Client: A lone proline sits among arginines at a helical site on the putative OsmC-like protein from Kutzneria. What does a minibinder need there?

The target: MTVSVQRVGEGRFVARTASGATVDVGGPGFSPVELLEAALAACAAMTAEQLITRRAGADSTFTVVATGAEAEHEVRGVDVAFDLPADEPLATVVPRAVARACKVSRTVEHGAPVAVHLRPE

The 93-residue starting binder: NKKGEKKVREALKALGEYEKELIEMAKNPKKYAKKFGLSEKEFRNILALAFADLALILADIAIFVKKHLKNERLLKIAERQIETALDMTSKVN

In silico complex, binder last:
């Protein structure tokens, strides 16, 4: 699973998936921290989708908001909140589902090495 | 309330047996998809939905036990079954 980010102008980049989906980065587009926040919110939403739609109906719309706590050198934490009406069964299972099954959330919490290099021939 | 505890105990036993059956089908999705006349993708989606339903039902039971029965043993059984169902929801997809 690979994503490329191509510079297309001064401070402007396009992120692209293998399937051809794109996201603008820099300038009016997403910042790298916003992409991290989007990844966490999307992963949480996708993980909890069936729980929420089963409880609230197949046509339910919902929003997940991820908010990073930035410090000078890093993001210190990310708060992930589901914008849903109060519901005790969902409040019981949704946080647990994300904690157990969201790879992005687990990776951020556990930390993973990041290797940086120039691509060899 | 002994009557409520008996009903919860019986429900958790039945749901636990159902959970084991779903887990067995999740171990062999190609086999069971063919048996039910479904694509493997369709079958995996149905299983994920079934585990999500199970987790929500078990959550209702756990809330009832915590608030009205205050029975730690039954609560632990319900919560363990919730954790298993949630784990399986992601694994089948």
């Amino acid at each position: 699973m690979t994503v490329s980010v191509q510079r297309v102008g001064e401070g402007r980049f396009v992120a692209r998936t293998a399937s051809g989906a794109t996201v603008d980065v820099g300038g009016p587009g997403f910042s790298p921290v916003e992409l991290l926040e989007a990844a966490l919110a999307a992963c949480a939403a996708m993980t909890a989708e069936q729980l929420i739609t089963r409880r609230a109906g197949a046509d339910s719309t919902f929003t997940v908001v991820a908010t990073g706590a930035e410090a000078e050198h890093e993001v210190r934490g990310v708060d992930v909140a589901f914008d849903l009406p109060a519901d005790e069964p969902l409040a019981t299972v949704v946080p647990r589902a994300v904690a157990r099954a969201c790879k992005v959330s687990r990776t951020v919490e556990h930390g993973a090495p990041v290797a940086v290099h120039l691509r060899p021939e | 309330n002994k009557k409520g505890e008996k009903k919860v105990r019986e429900a958790l036993k039945a749901l636990g047996e159902y959970e084991k059956e779903l887990i067995e089908m999740a171990k062999n999705p190609k086999k069971y998809a063919k048996k039910f006349g479904l694509s493997e993708k369709e079958f995996r989606n149905i299983l994920a939905l079934a585990f999500a339903d199970l987790a929500l039902i078990l959550a209702d039971i756990a809330i009832f036990v915590k608030k009205h029965l205050k029975n730690e043993r039954l609560l632990k059984i319900a919560e363990r079954q919730i954790e298993t169902a949630l784990d399986m929801t992601s694994k089948v997809n």

Consultant: Every structure and binding outcome here is predicted, and none is measured. Each round is compared with the reference, the best design so far. Initially that is the starting binder, which has no reliable placement on the target.

Client: What does A52Q+D60T+L86F do?

Consultant: Computed binding goes down. These mutations enlarge side chains on binder helices 3 and 4 and remove a negative charge, but neither design docks convincingly, so contacts cannot explain it.

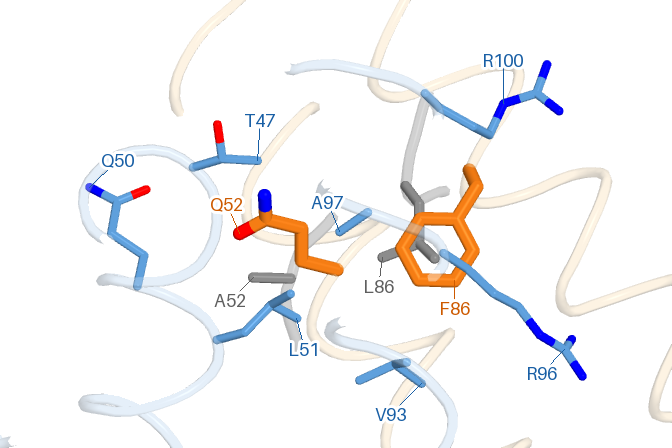
L86F and A52Q near target Gln50, Leu51 and Arg96, with old side chains gray, new ones orange and target residues blue. Dashes in these pictures mark polar contacts in a single prediction; the discussion ignores those that don't recur across predictions.

Client: And N93D, at the binder's tail?

Consultant: It is predicted to be neutral. Trading the amide for an acid leaves the placement uncertain, and the reference stays.

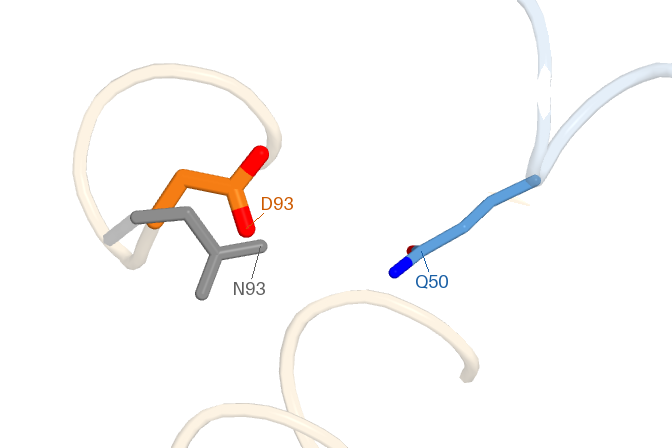
N93D beside target Gln50.

Client: How about L56Q+D60E+E79D?

Consultant: That variant is predicted to bind worse. A leucine turns polar and two acids change length, but without a dependable pose the cause is unclear.

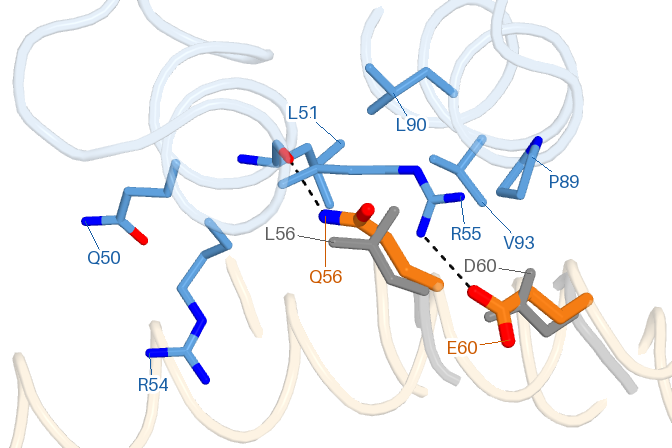
L56Q and D60E near target Arg54, Arg55 and Pro89.

Client: What about E83D, on helix 4?

Consultant: Computed binding goes up sharply, making this the reference. The binder now docks confidently, its Asp83 forming salt bridges with target Arg96 and Arg100, plus packing and a backbone hydrogen bond with Arg100. The charge is unchanged, so the shorter side chain probably holds the carboxylate in a better position for both arginines.

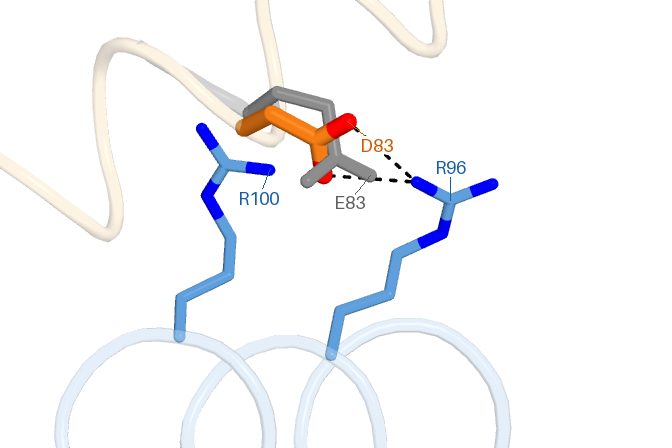
E83D with target Arg96 and Arg100.

Client: What follows from A48I+I82A+D83N?

Consultant: The modelled interaction gets much weaker, and the settled pose is lost. Binder Asn83 lacks the charge for those salt bridges, a plausible cause. However, binder Ala48, which grazes target Gln50, and binder Ile82, which grazes target Thr92, Val93 and Arg96, are replaced too.

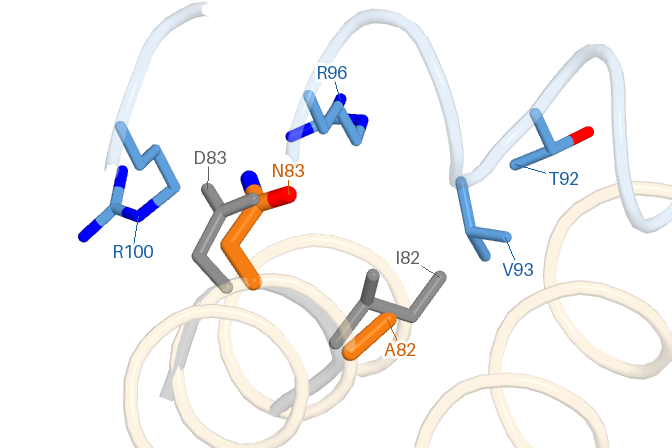
D83N and I82A laid onto the earlier design's pose, near target Val93, Arg96 and Arg100.

Client: And L49N+A55T, on helix 3?

Consultant: The pair is predicted to be beneficial and is carried forward. Binder Asn49 keeps leucine's packing against target Arg54 and adds a hydrogen bond to target Gln50. Binder Thr55 rests on target Leu51 and Val93, which alanine hardly reaches. Nearby packing shifts, with binder Ile82 replacing Leu86 against target Val93. Either mutation could account for the gain.

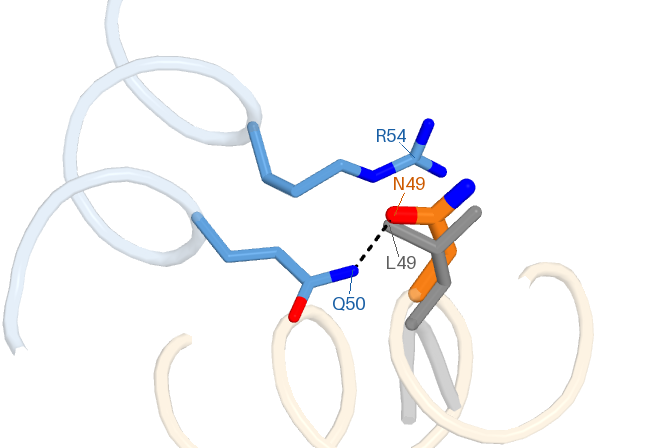
L49N with target Gln50 and Arg54.

Client: How does N49D+E79D+D83E fare?

Consultant: It is expected to reduce affinity. Yet binder Asp49 adds a salt bridge to target Arg54, binder Asp79 trades packing on target Arg96 for a salt bridge and backbone hydrogen bond, and binder Glu83 still bridges both its arginines. Undoing E83D may be the cost, as may binder Ile82 shifting from target Val93 to Arg96. Extra salt bridges guarantee nothing.

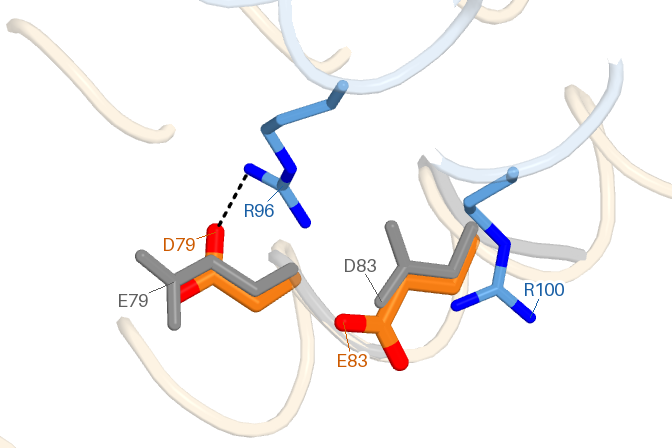
D83E and E79D with target Arg96 and Arg100.

Client: What happens with T55L+N93Y?

Consultant: The modelled interaction gets weaker. Binder Leu55 keeps target Leu51 but loses Val93, while binder Tyr93 only brushes target Gln50, where asparagine makes a hydrogen bond. Binder Asn49 loses its bond to that glutamine too. The larger side chains may fit less well.

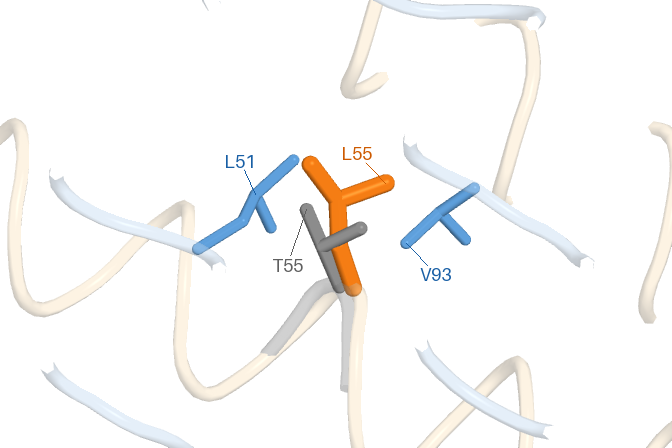
T55L with target Leu51 and Val93.

Client: And the round with N45T+L56W+N93E?

Consultant: Computed binding falls steeply. Binder Leu56 lies against target Arg54 and Arg55, whereas tryptophan spreads over target Leu51, Arg55, Pro89, Leu90 and Val93. Binder Glu93 pairs with target Arg54, and binder positions 45, 49, 52 and 93 all lose contacts with target Gln50. Broader hydrophobic contact apparently fails to compensate.

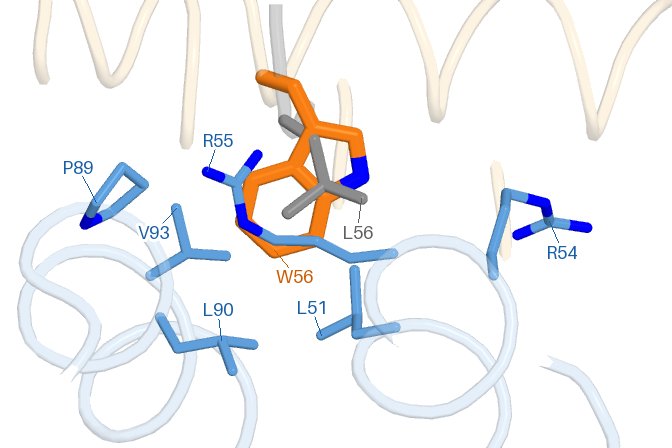
L56W among target Leu51, Arg54, Arg55, Pro89, Leu90 and Val93.

Client: What does D87Q do alone?

Consultant: It is predicted to be deleterious. Binder Asp87 forms a salt bridge with target Arg100, while neutral glutamine finds no lasting partner. As a single mutation, this suggests that the charge pair matters.

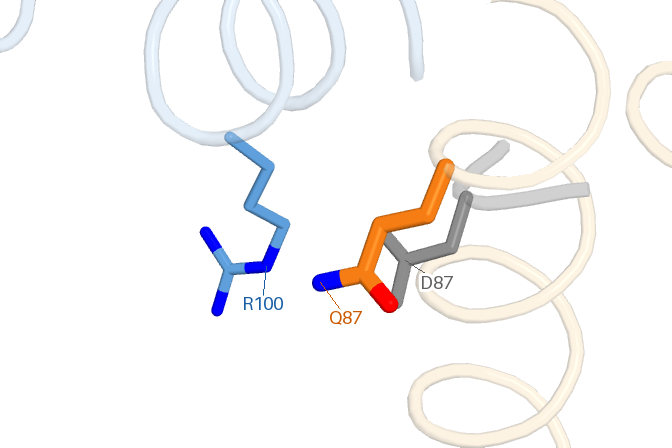
D87Q beside target Arg100.

Client: How about I82V+L86A?

Consultant: This design is predicted to bind worse. Binder Val82 still meets target Val93, but binder Ala86 merely skims target Ala97, where leucine fills the space against target Leu51, Arg96 and Ala97. Lost hydrophobic packing is the likely reason, though both side chains shrink together.

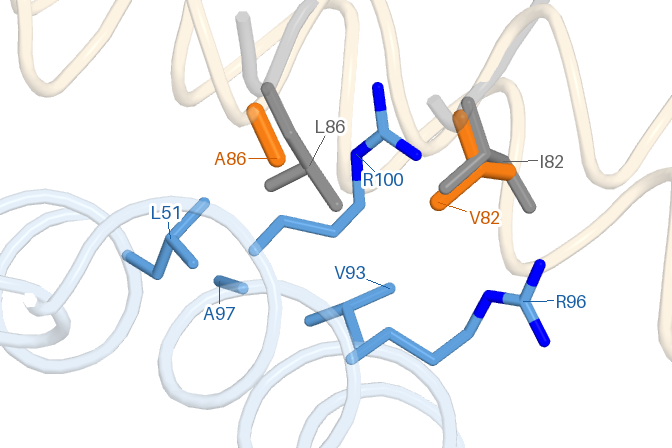
L86A and I82V near target Leu51, Val93, Arg96 and Ala97.

Client: And A52E+T55G?

Consultant: Expected affinity drops greatly. Binder position 52 moves from target Gln50 to Leu51 and Arg54, bringing a charge beside a hydrophobic residue. Binder Gly55 gives up threonine's packing, retaining only a faint touch on target Val93, and glycine may also loosen the helix. Binder Asn93 loses its hydrogen bond as well.

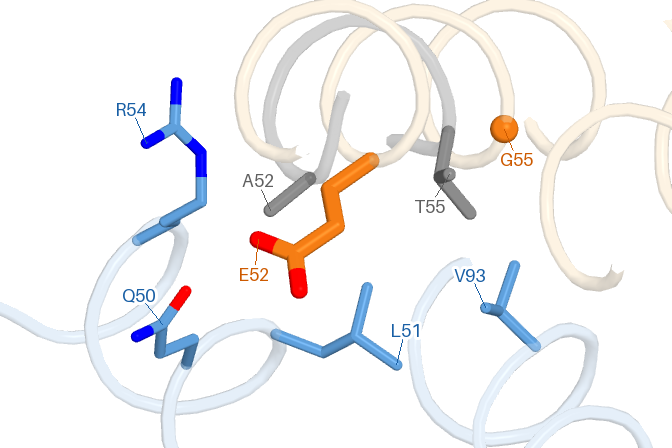
A52E and T55G near target Gln50, Leu51, Arg54 and Val93.

Client: What comes of N49Q+I63Y?

Consultant: The modelled interaction becomes far weaker. The longer amide at binder position 49 hydrogen-bonds to target Arg54 instead of Gln50. Binder Tyr63 keeps isoleucine's contact with target Glu88 but loses Pro89, and binder Lys67 loses its salt bridge to that glutamate. Both ends of helix 3's binding face seem disturbed.

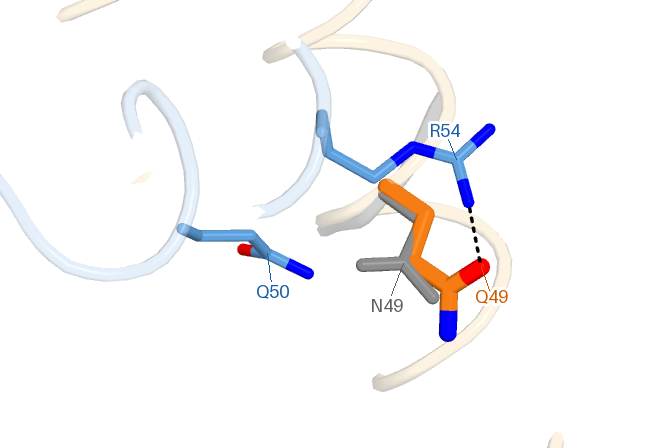
N49Q with target Gln50 and Arg54.

Client: What about T55V+L56M+A59W?

Consultant: It is predicted to be strongly deleterious, with no trustworthy pose remaining. In the reference, binder Ala59 sits against target Pro89 and Thr92, so tryptophan may simply not fit. The mutations at binder positions 55 and 56 also alter packing residues and could contribute.

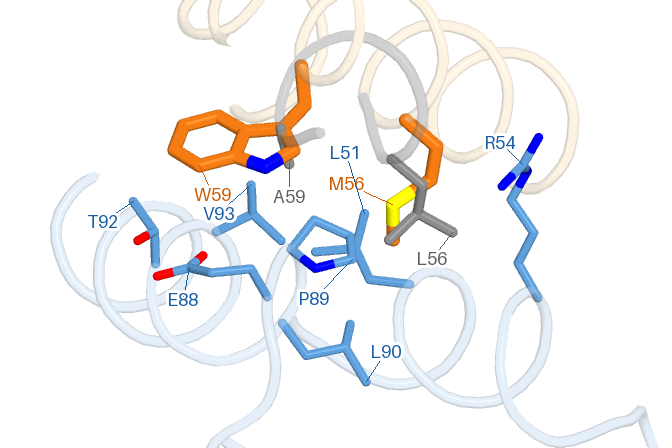
L56M and A59W near target Arg54, Pro89 and Thr92.

Client: And N45R+D60E+L86I?

Consultant: Computed binding goes up, and all three join the reference. Binder Asp60 scarcely reaches target Pro89, while the longer glutamate packs against it and forms a salt bridge with target Arg55. Binder Ile86 keeps target Arg96 and Ala97 and exchanges Leu51 for Arg100. Binder position 45 still only grazes target Gln50, so the other two mutations look likelier contributors, though neither is isolated.

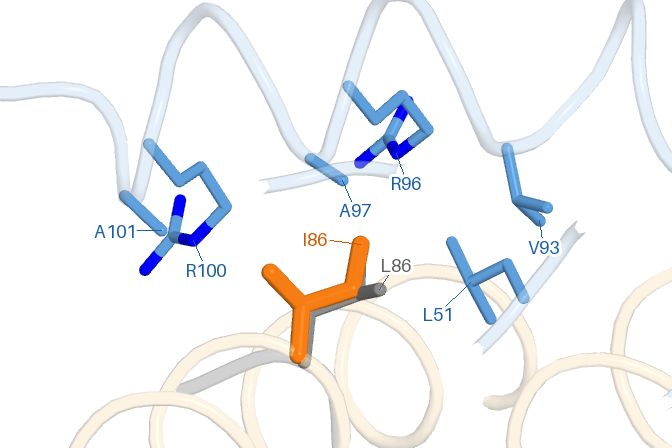
L86I near target Leu51, Arg96, Ala97 and Arg100.

Client: How does T55V+T89I compare?

Consultant: Predicted binding is about the same, so the reference stays. Binder Val55 covers target Leu51 and Val93 just as threonine does, suggesting that shape matters more than the hydroxyl. Binder position 89 goes from brushing target Gln50 to packing against Leu51, while binder Ala59 loses target Thr92, perhaps an even trade.

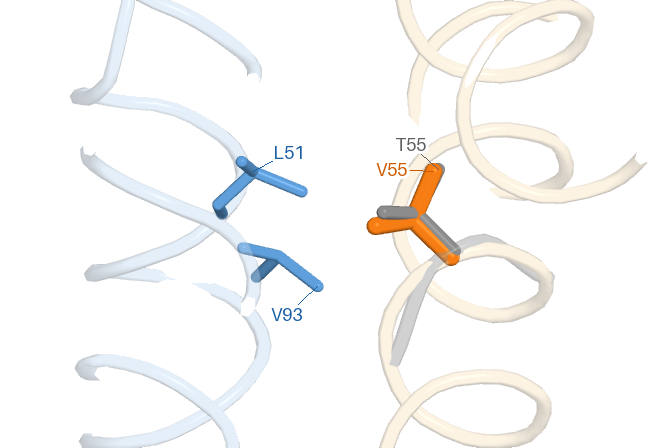
T55V with target Leu51 and Val93.

Client: Which design is best overall?

Consultant: The one carrying N45R+L49N+A55T+D60E+E83D+L86I. It is predicted to bind far better than the start, with a confidently modelled interface.

Its sequence: NKKGEKKVREALKALGEYEKELIEMAKNPKKYAKKFGLSEKEFRRILANAFADLTLILAEIAIFVKKHLKNERLLKIAERQIDTAIDMTSKVN

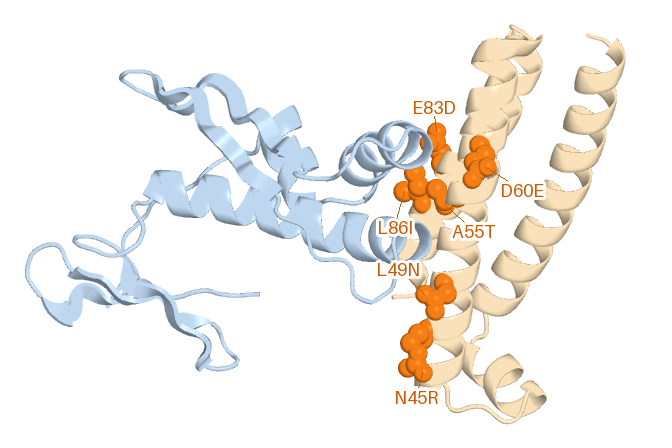
The whole final complex, with the target pale blue, the binder pale orange and side chains that differ from the start as orange spheres.

Client: So what does this target want from a binder?

Consultant: The predictions favor acids of suitable length facing its arginines. On binder helix 4, Asp83 has the clearest support, pairing with target Arg96 and Arg100, flanked by binder Glu79 and Asp87. On helix 3, binder Asp53 and Glu60 meet target Arg54 and Arg55, while binder Lys67 pairs with target Glu88.

They also favor modestly sized side chains over target Leu51, Pro89, Val93 and Ala97: in the binder, threonine or valine at 55, leucine at 56, alanine at 59, and isoleucine at 63, 82 and 86. Around target Gln50, they favor binder Asn49 and Asn93 for hydrogen bonds, with a small Ala52.

They argue against neutralizing binder Asp83 or Asp87, lengthening Asp83, stripping positions 55 or 86 of their bulk, and adding aromatic rings to the interface, although most of those warnings come from mutations made in combination.